# Design review: a minibinder against a DUF6841 domain-containing protein

The target is a DUF6841 domain-containing protein from Pseudomonadota, and the sequence shown may be only one domain of it.

Target sequence: MATLQRLWSAVGILCFAGVVVADDEQTVVQTLDAYERAWSSHDAHAVAGFYYEPAMRVGKAGPAVRATRADQEAFFDGFIKGLLGRGYERSAWEAVEVRQLDAQSALASGITVRYRADGTVLERVAVTYGLWRTTDGWKIFWSTTHPTDTVLHFR

Starting binder, 89 residues: DDDDDDIELLYDLYGYIQNLLDSGEVDDPDEREIYEKVAREVKEAIAKKGKKKGKDYVIQILKQALSYAEKHDSPELASFIEELLKLLQ

In silico complex, binder last:
Amino acid sequence: MATLQRLWSAVGILCFAGVVVADDEQTVVQTLDAYERAWSSHDAHAVAGFYYEPAMRVGKAGPAVRATRADQEAFFDGFIKGLLGRGYERSAWEAVEVRQLDAQSALASGITVRYRADGTVLERVAVTYGLWRTTDGWKIFWSTTHPTDTVLHFR
Amino acid sequence: DDDDDDIELLYDLYGYIQNLLDSGEVDDPDEREIYEKVAREVKEAIAKKGKKKGKDYVIQILKQALSYAEKHDSPELASFIEELLKLLQ
Repeated sequence: MATLQRLWSAVGILCFAGVVVADDEQTVVQTLDAYERAWSSHDAHAVAGFYYEPAMRVGKAGPAVRATRADQEAFFDGFIKGLLGRGYERSAWEAVEVRQLDAQSALASGITVRYRADGTVLERVAVTYGLWRTTDGWKIFWSTTHPTDTVLHFR
Repeated sequence: DDDDDDIELLYDLYGYIQNLLDSGEVDDPDEREIYEKVAREVKEAIAKKGKKKGKDYVIQILKQALSYAEKHDSPELASFIEELLKLLQ
């Protein structure tokens, strides 16, 4: 009996399963990496491009809907001006977890760290997103910022 | 001509305030209430904005917010609103 042939088959099966799962969630991760780069470029237009029309954001003053990317761009322009006045230079993901719910929808939750030009930490913020898959990629349709001790972990 | 840019100034102010409120940068309770009140009024103004007649309305909202910020010793908020008003003349 060919024992080496059977060991080969078991290894092959495991590899195939892992590849299929990673492809869809990897596209959400790639979207979040590109989104962070848009923030670090201080580009409100690019940031707004990651949003669905319409999208809701929950902040300290409560939920607000912006119907268009032009409205989002204007909002993020003001938001980025506030950040720049506080010494913001760039940000990076400290942690981010993604859970794809189906072919069209995903959740993400993570901690972004905002840095000053000298590399000191400006702030750490948890964010949680609902994303919808469009022909132009994954778009955020719902977002909230919140304390880091409430960041979500998907199991 | 078309005043699509005018509503964007209200969104710009709203985004500025949201960053400062989210960050905890405005931590004095009395000053936080000023920022929160302006944010609520701007949010309501955005929801009520009429179509092509928004410029005079936007100027009215910004001037009211400016007067409130000046009256309540919020000079950074007031300075930001003054810059927005300069864009409308």

Nothing here was measured: the structures and the effects on binding alike are computed, the output of a structure prediction model.

## Tyr16 and the loop at Glu25

The first variant carried the mutation Tyr16 to Met, in the middle of the binder's helix 1. Its predicted affinity, set against the starting design as incumbent, came out far behind. Tyr16 had rested against the target's Gly78 and Gly82; with Met16 the model could not settle on a placement for the complex. Methionine is greasy but has no ring, so an aromatic side chain may be what suits this glycine surface. The starting design remained the incumbent.

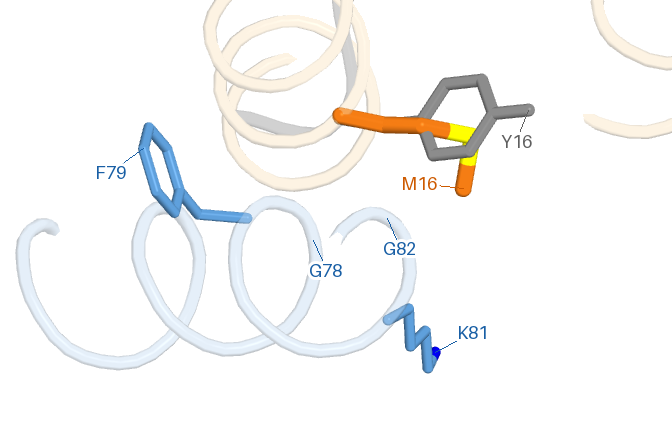
Close-up of Tyr16 to Met, with the old side chain in gray, the new one in orange and the target's Gly78, Phe79, Lys81 and Gly82 in blue. Dashes in these pictures mark polar contacts in a single prediction; only those that persist from model to model count as bonds in the text.

The next mutation was Glu25 to Phe, in the loop after helix 1. With it applied, binding to the target was presumably reduced, and by a large margin. Glu25 had lain against the target's Arg86 and formed a salt bridge with it. Phenylalanine has no charge to offer the arginine, which probably contributed to the loss of a dependable pose. The incumbent stood.

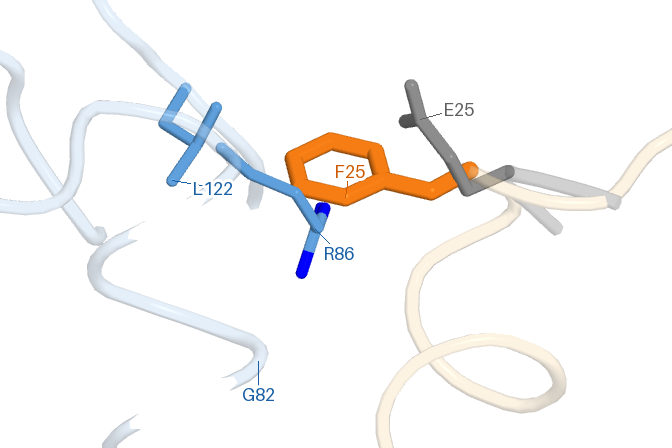
Close-up of Glu25 to Phe, laid onto the earlier design's pose, with the target's Gly82, Arg86 and Leu122.

Tyr16 was then changed to Lys. The predicted binding change was a decrease, again a large one. The tyrosine's contacts with the target's Gly78 and Gly82 were replaced by no reliable arrangement at all. Lysine, like methionine, is long and flexible but lacks the ring, so the same inference covers both variants. The incumbent was kept.

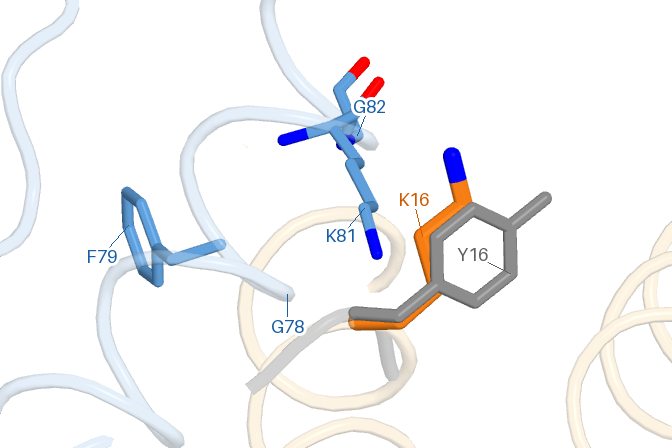
Close-up of Tyr16 to Lys, laid onto the earlier design's pose, with the target's Gly78, Phe79, Lys81 and Gly82.

Glu25 to Arg came next. For this variant, predicted affinity for the target fell far below the incumbent's. The mutation put a positive charge where a negative one had paired with the target's Arg86, and the model found no trustworthy pose. Repulsion between the two arginines is a likely reason. The incumbent did not change.

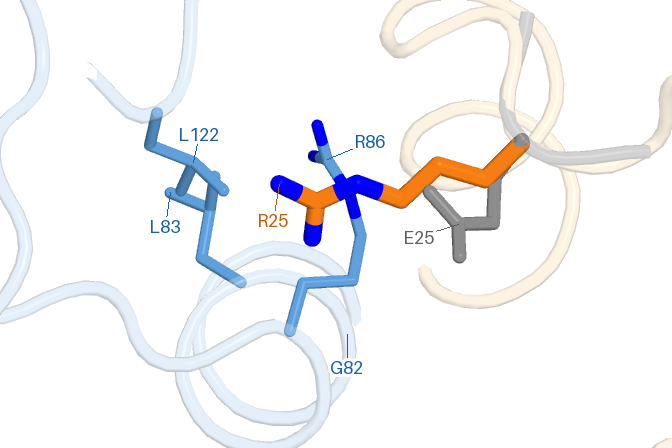
Close-up of Glu25 to Arg, laid onto the earlier design's pose, with the target's Gly82, Leu83, Arg86 and Leu122.

## The Arg86 end of helix 1

Ser23, near the end of helix 1, was mutated to Asp. The variant was predicted to associate with the target much less readily than the incumbent. Ser23 had sat snugly against the target's Arg86; Asp23 made only slight contact with Arg86 and Glu123. An acid could have been expected to please the arginine, but the nearby glutamate probably repelled it. The contacts do not fully account for so large a drop, and the incumbent stayed.

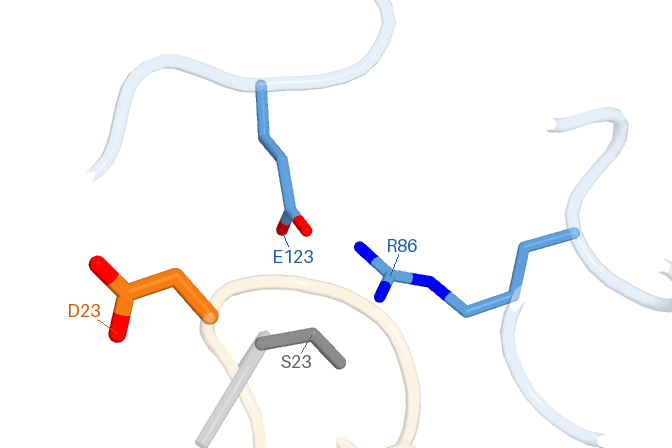
Close-up of Ser23 to Asp, with the target's Arg86 and Glu123.

The following mutation was Asn19 to Tyr, one helical turn earlier. The variant's predicted affinity came out far behind the incumbent's. Asn19 had nestled among the target's Phe79, Gly82 and Leu83, its side chain hydrogen-bonding to the backbone of Leu83 and also to Arg86. With tyrosine there, no convincing pose emerged. The larger side chain was probably too big for that space. The incumbent was retained.

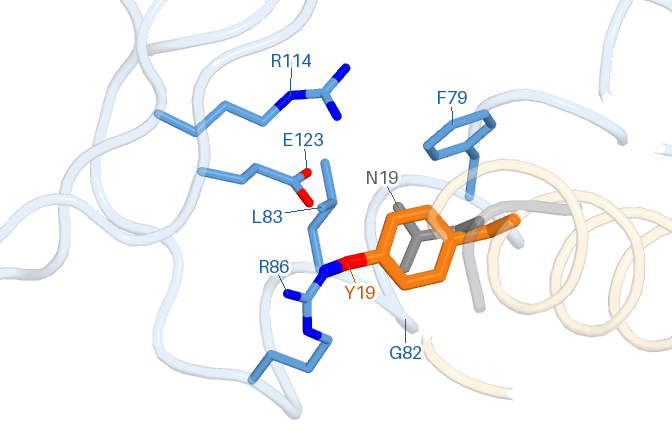
Close-up of Asn19 to Tyr, with the target's Phe79, Gly82, Leu83, Arg86, Arg114 and Glu123.

## Helix 2 and the tight side of helix 1

Ala39, on helix 2, was changed to Tyr. With this mutation, binding to the target was presumably reduced, and heavily. The alanine had only grazed the target's Ala61, and the tyrosine variant gave no dependable pose. A plausible reading is that there was too little room for a large ring. The incumbent carried on.

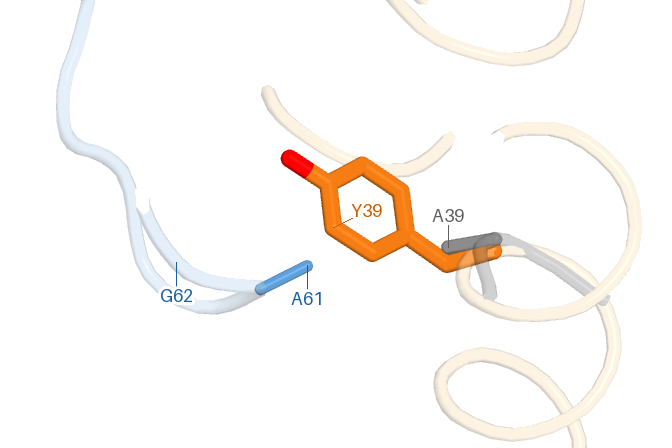
Close-up of Ala39 to Tyr, laid onto the earlier design's pose, with the target's Ala61 and Gly62.

Gly15 to Glu returned to helix 1. The predicted binding change was a large decrease. Gly15 had come lightly up against the target's Phe75, Gly78 and Phe79, and the model lost confidence in the pose once glutamate replaced it. Adding a bulky, charged side chain beside two phenylalanines probably cost more than it gave. The incumbent was unchanged.

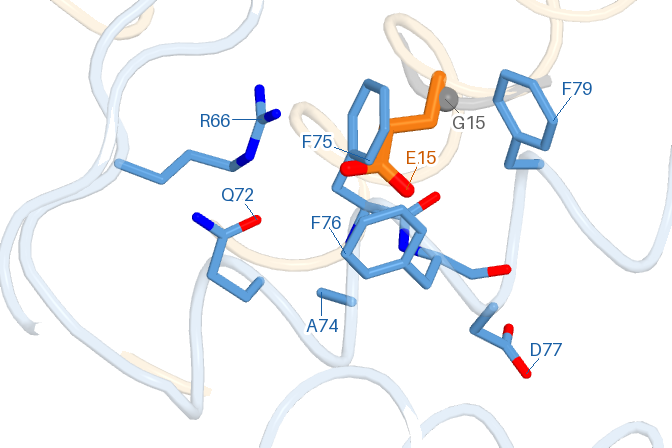
Close-up of Gly15 to Glu, laid onto the earlier design's pose, with the target's Arg66, Gln72, Ala74, Phe75, Phe76, Asp77 and Phe79.

## Around Asp77, and out on helix 2

Asp12, on helix 1, was mutated to Arg. For this variant, predicted affinity for the target rose plainly above the incumbent's. Asp12 had made a salt bridge with the target's Lys81 and a side-chain hydrogen bond to the backbone of Gly78, but it also sat close to Asp77, a like charge. Arg12 gave up both bonds, formed a salt bridge with Asp77 and lay against Ala74. Trading repulsion for attraction at Asp77 probably outweighed what was lost. This variant became the incumbent.

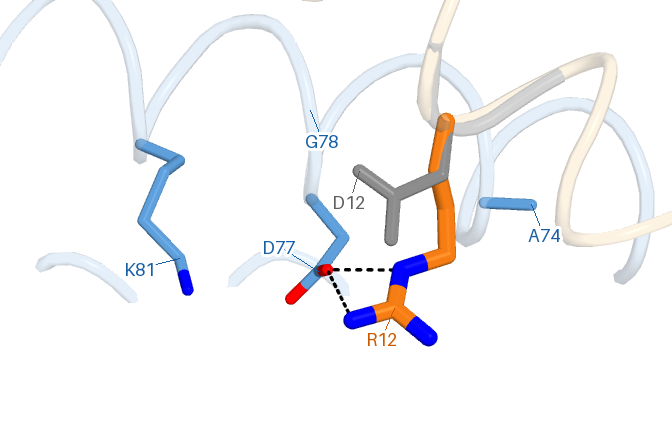
Close-up of Asp12 to Arg, with the target's Ala74, Asp77, Gly78 and Lys81.

Arg40 to Lys, on helix 2, was tried on that new background. The variant was predicted to associate with the target about as readily as the incumbent. Neither side chain held a steady contact with the target, and both are positively charged, so little change is unsurprising. Arg40 was kept.

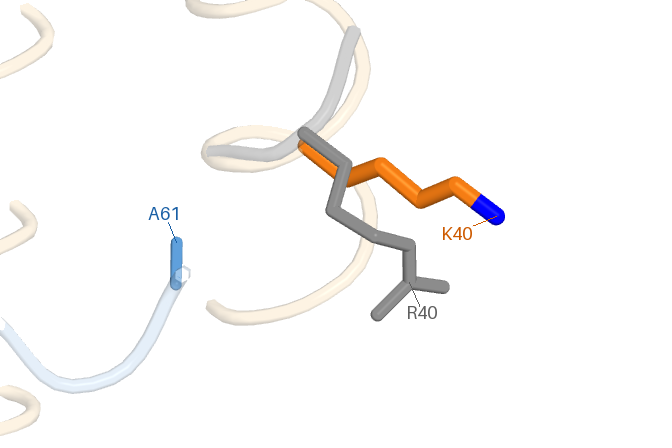
Close-up of Arg40 to Lys, with the target's Ala61.

## The Phe75 face

Tyr14, on helix 1, was changed to Glu. Set against the incumbent, the variant's predicted affinity came out plainly ahead. Tyr14 had covered the target's Ala61 and Phe75; Glu14 kept only Phe75. Nearby, the side chain of the binder's Asp22 gained a hydrogen bond to the backbone of Lys60, while Gln18 lost one to that same backbone along with its contact to Phe79, and Leu21 came away from Lys60. On balance contacts were lost, so they do not explain the gain. The variant became the incumbent, now carrying Arg12 and Glu14.

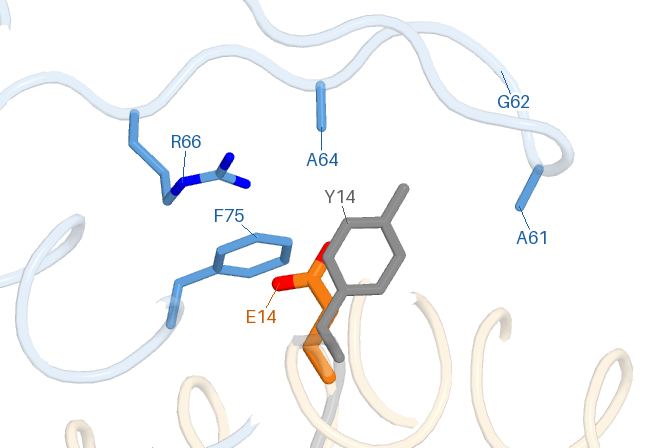
Close-up of Tyr14 to Glu, with the target's Ala61, Gly62, Ala64, Arg66 and Phe75.

Asn19 was then mutated to Ser. With this applied, binding to the target was presumably maintained at about the same level. Ser19 still touched the target's Phe79, Gly82 and Leu83, and its own backbone hydrogen-bonded to Arg86, though the side-chain bond to Leu83's backbone was gone. Elsewhere, Tyr11, Gln18 and Leu21 gained contacts while Asp22 and Ser23 lost some. A small polar residue seems to fit where tyrosine did not. Asn19 stayed in the incumbent.

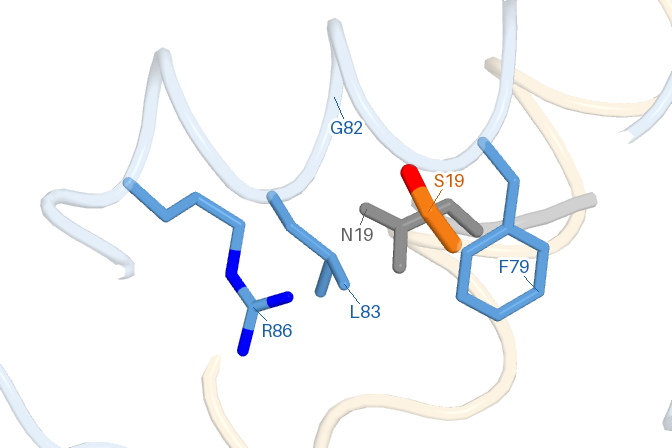
Close-up of Asn19 to Ser, with the target's Phe79, Gly82, Leu83 and Arg86.

Tyr11 to Ala, still on helix 1, followed. The predicted binding change was a decrease, and a large one. Tyr11 had leaned on the target's Arg66, Asp71 and Ala74 and hydrogen-bonded to Asp71. Alanine is too small to replace that surface and has no polar group for the bond, which probably explains why no reliable pose remained. The incumbent held.

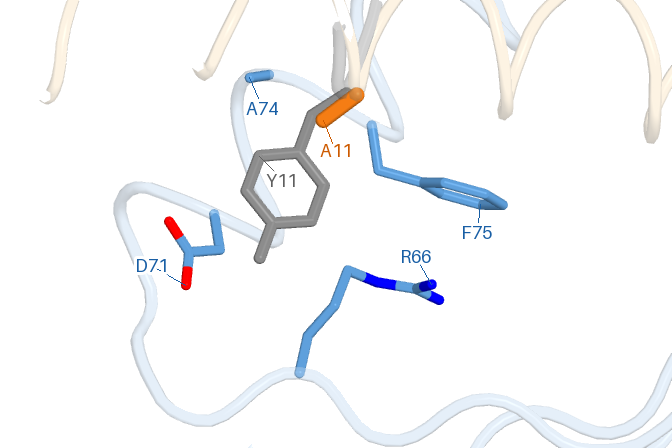
Close-up of Tyr11 to Ala, laid onto the earlier design's pose, with the target's Arg66, Asp71, Ala74 and Phe75.

## Arg86 again

Leu20, on helix 1, was mutated to Tyr. For this variant, predicted affinity for the target stayed roughly level with the incumbent's. Leu20 had only brushed the target's Gly82 and Arg86, whereas Tyr20 lay firmly against both. Against that, Ser23 lost its contact with Arg86, and the binder's Arg32 drew near Lys60, a like charge. Gains and losses may simply have offset each other. Leu20 was kept.

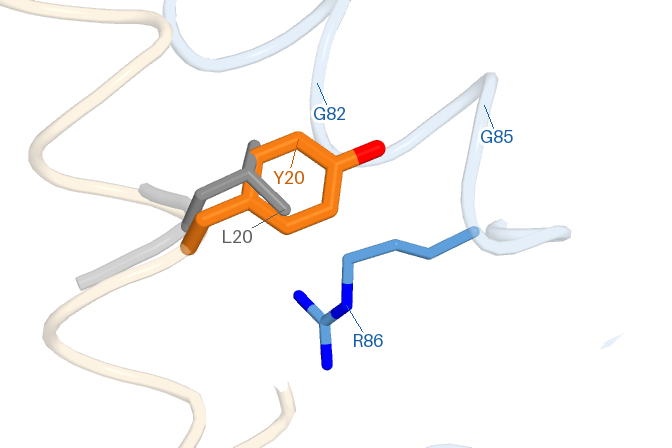
Close-up of Leu20 to Tyr, with the target's Gly82, Gly85 and Arg86.

Glu25 to His revisited the loop. The variant was predicted to associate with the target much less readily than the incumbent. The salt bridge to the target's Arg86 had no replacement, and the pose became unreliable. Histidine is polar but brings no negative charge, which is probably what the arginine needs. The incumbent stood.

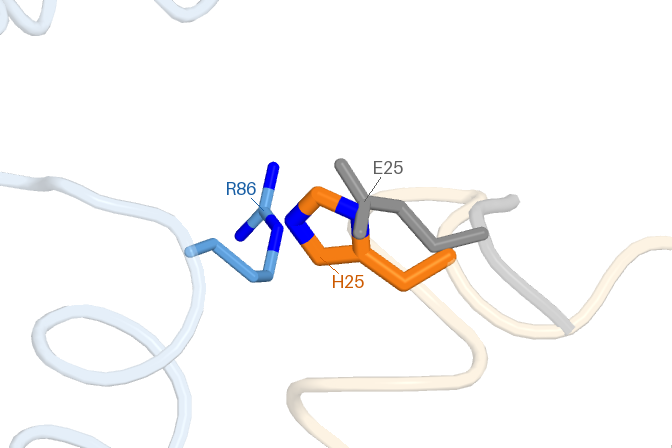
Close-up of Glu25 to His, laid onto the earlier design's pose, with the target's Arg86.

Glu25 to Ala tested the same position with a small, neutral side chain. Its predicted affinity came out far behind the incumbent's. Alanine adds neither bulk nor repulsion, yet the pose was again lost, which points to the missing acid itself. Glu25 was retained.

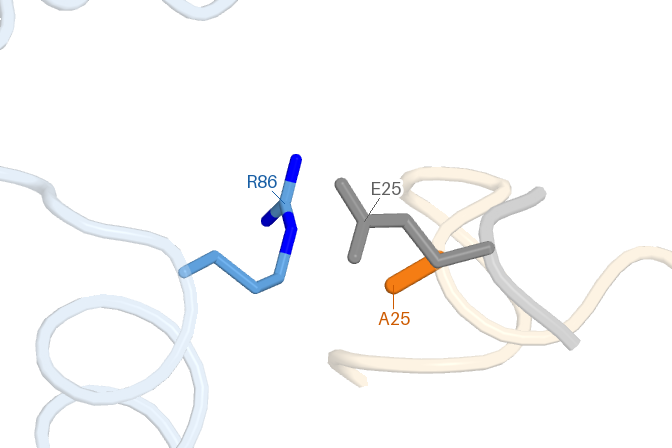
Close-up of Glu25 to Ala, laid onto the earlier design's pose, with the target's Arg86.

## From Gly78 to Lys81

Tyr16 was changed to Gln. With this mutation, binding to the target was presumably reduced, and strongly. Gln16 made only faint contact with the target's Gly78, Phe79, Lys81 and Gly82, and Tyr11 lost its hydrogen bond to Asp71. New contacts from Gln18 to Phe79 and from Lys43 to the backbone of Pro63 did not make up for this. Once more, the lost ring is the likeliest reason. The incumbent was unchanged.

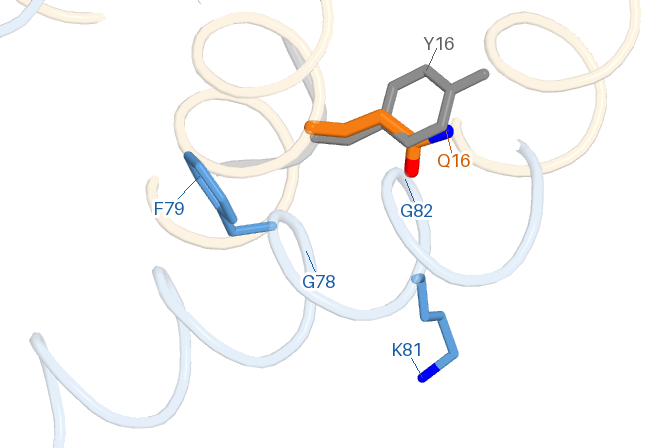
Close-up of Tyr16 to Gln, with the target's Gly78, Phe79, Lys81 and Gly82.

Phe80, on helix 4, was mutated to Leu. The predicted binding change was a large decrease. Phe80 had rested on the target's Lys81, and Leu80 held no steady contact. Tyr16 reached Lys81 instead, and the binder's Glu83 formed a salt bridge with it, yet the prediction still fell. An aromatic ring can sit favorably against a lysine in a way leucine cannot, which may be the difference. Phe80 was kept.

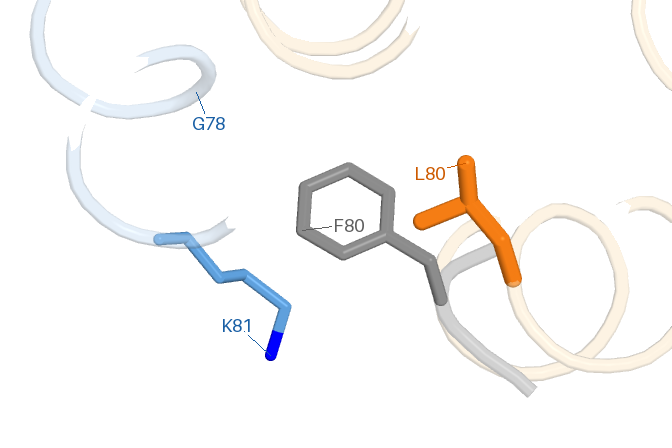
Close-up of Phe80 to Leu, with the target's Gly78 and Lys81.

## The resulting binder

The best design overall was the incumbent carrying Asp12 to Arg and Tyr14 to Glu, predicted to bind better than the starting design, with a confidently modelled interface.

Final binder sequence: DDDDDDIELLYRLEGYIQNLLDSGEVDDPDEREIYEKVAREVKEAIAKKGKKKGKDYVIQILKQALSYAEKHDSPELASFIEELLKLLQ

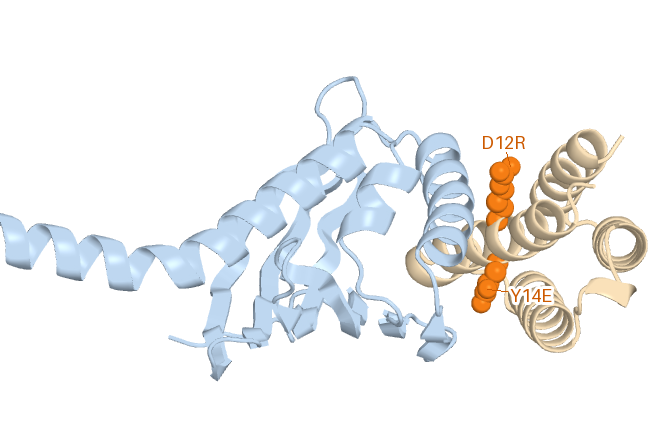
The whole final complex, with the target in pale blue, the binder in pale orange and the side chains that differ from the start as orange spheres.

## What this target wants from a binder

The predictions favor a binder whose helix 1 carries most of the interface, supported by the loop after it and one aromatic residue on helix 4.

At position 16, facing the target's Gly78 and Gly82, they favor tyrosine; greasy, charged and polar replacements without a ring all fared far worse. Position 11 also favors tyrosine, beside Arg66, Asp71 and Ala74, though only alanine was tried instead. Phe80 looks valuable against Lys81, on the evidence of a single substitution.

Position 25 favors glutamate, facing Arg86. Aromatic, positive, polar and small neutral side chains all failed there in the predictions. Position 12 favors a positive charge facing Asp77. Glutamate is preferred to tyrosine at position 14, for reasons the contacts leave open.

Position 19 favors a small polar residue: asparagine and serine were predicted to be about equal, and tyrosine much worse. Position 20 tolerates leucine or tyrosine, and position 40 arginine or lysine.

The predictions advise against adding bulk at Gly15 or Ala39, or an acid at Ser23 near Glu123, though each warning rests on one variant.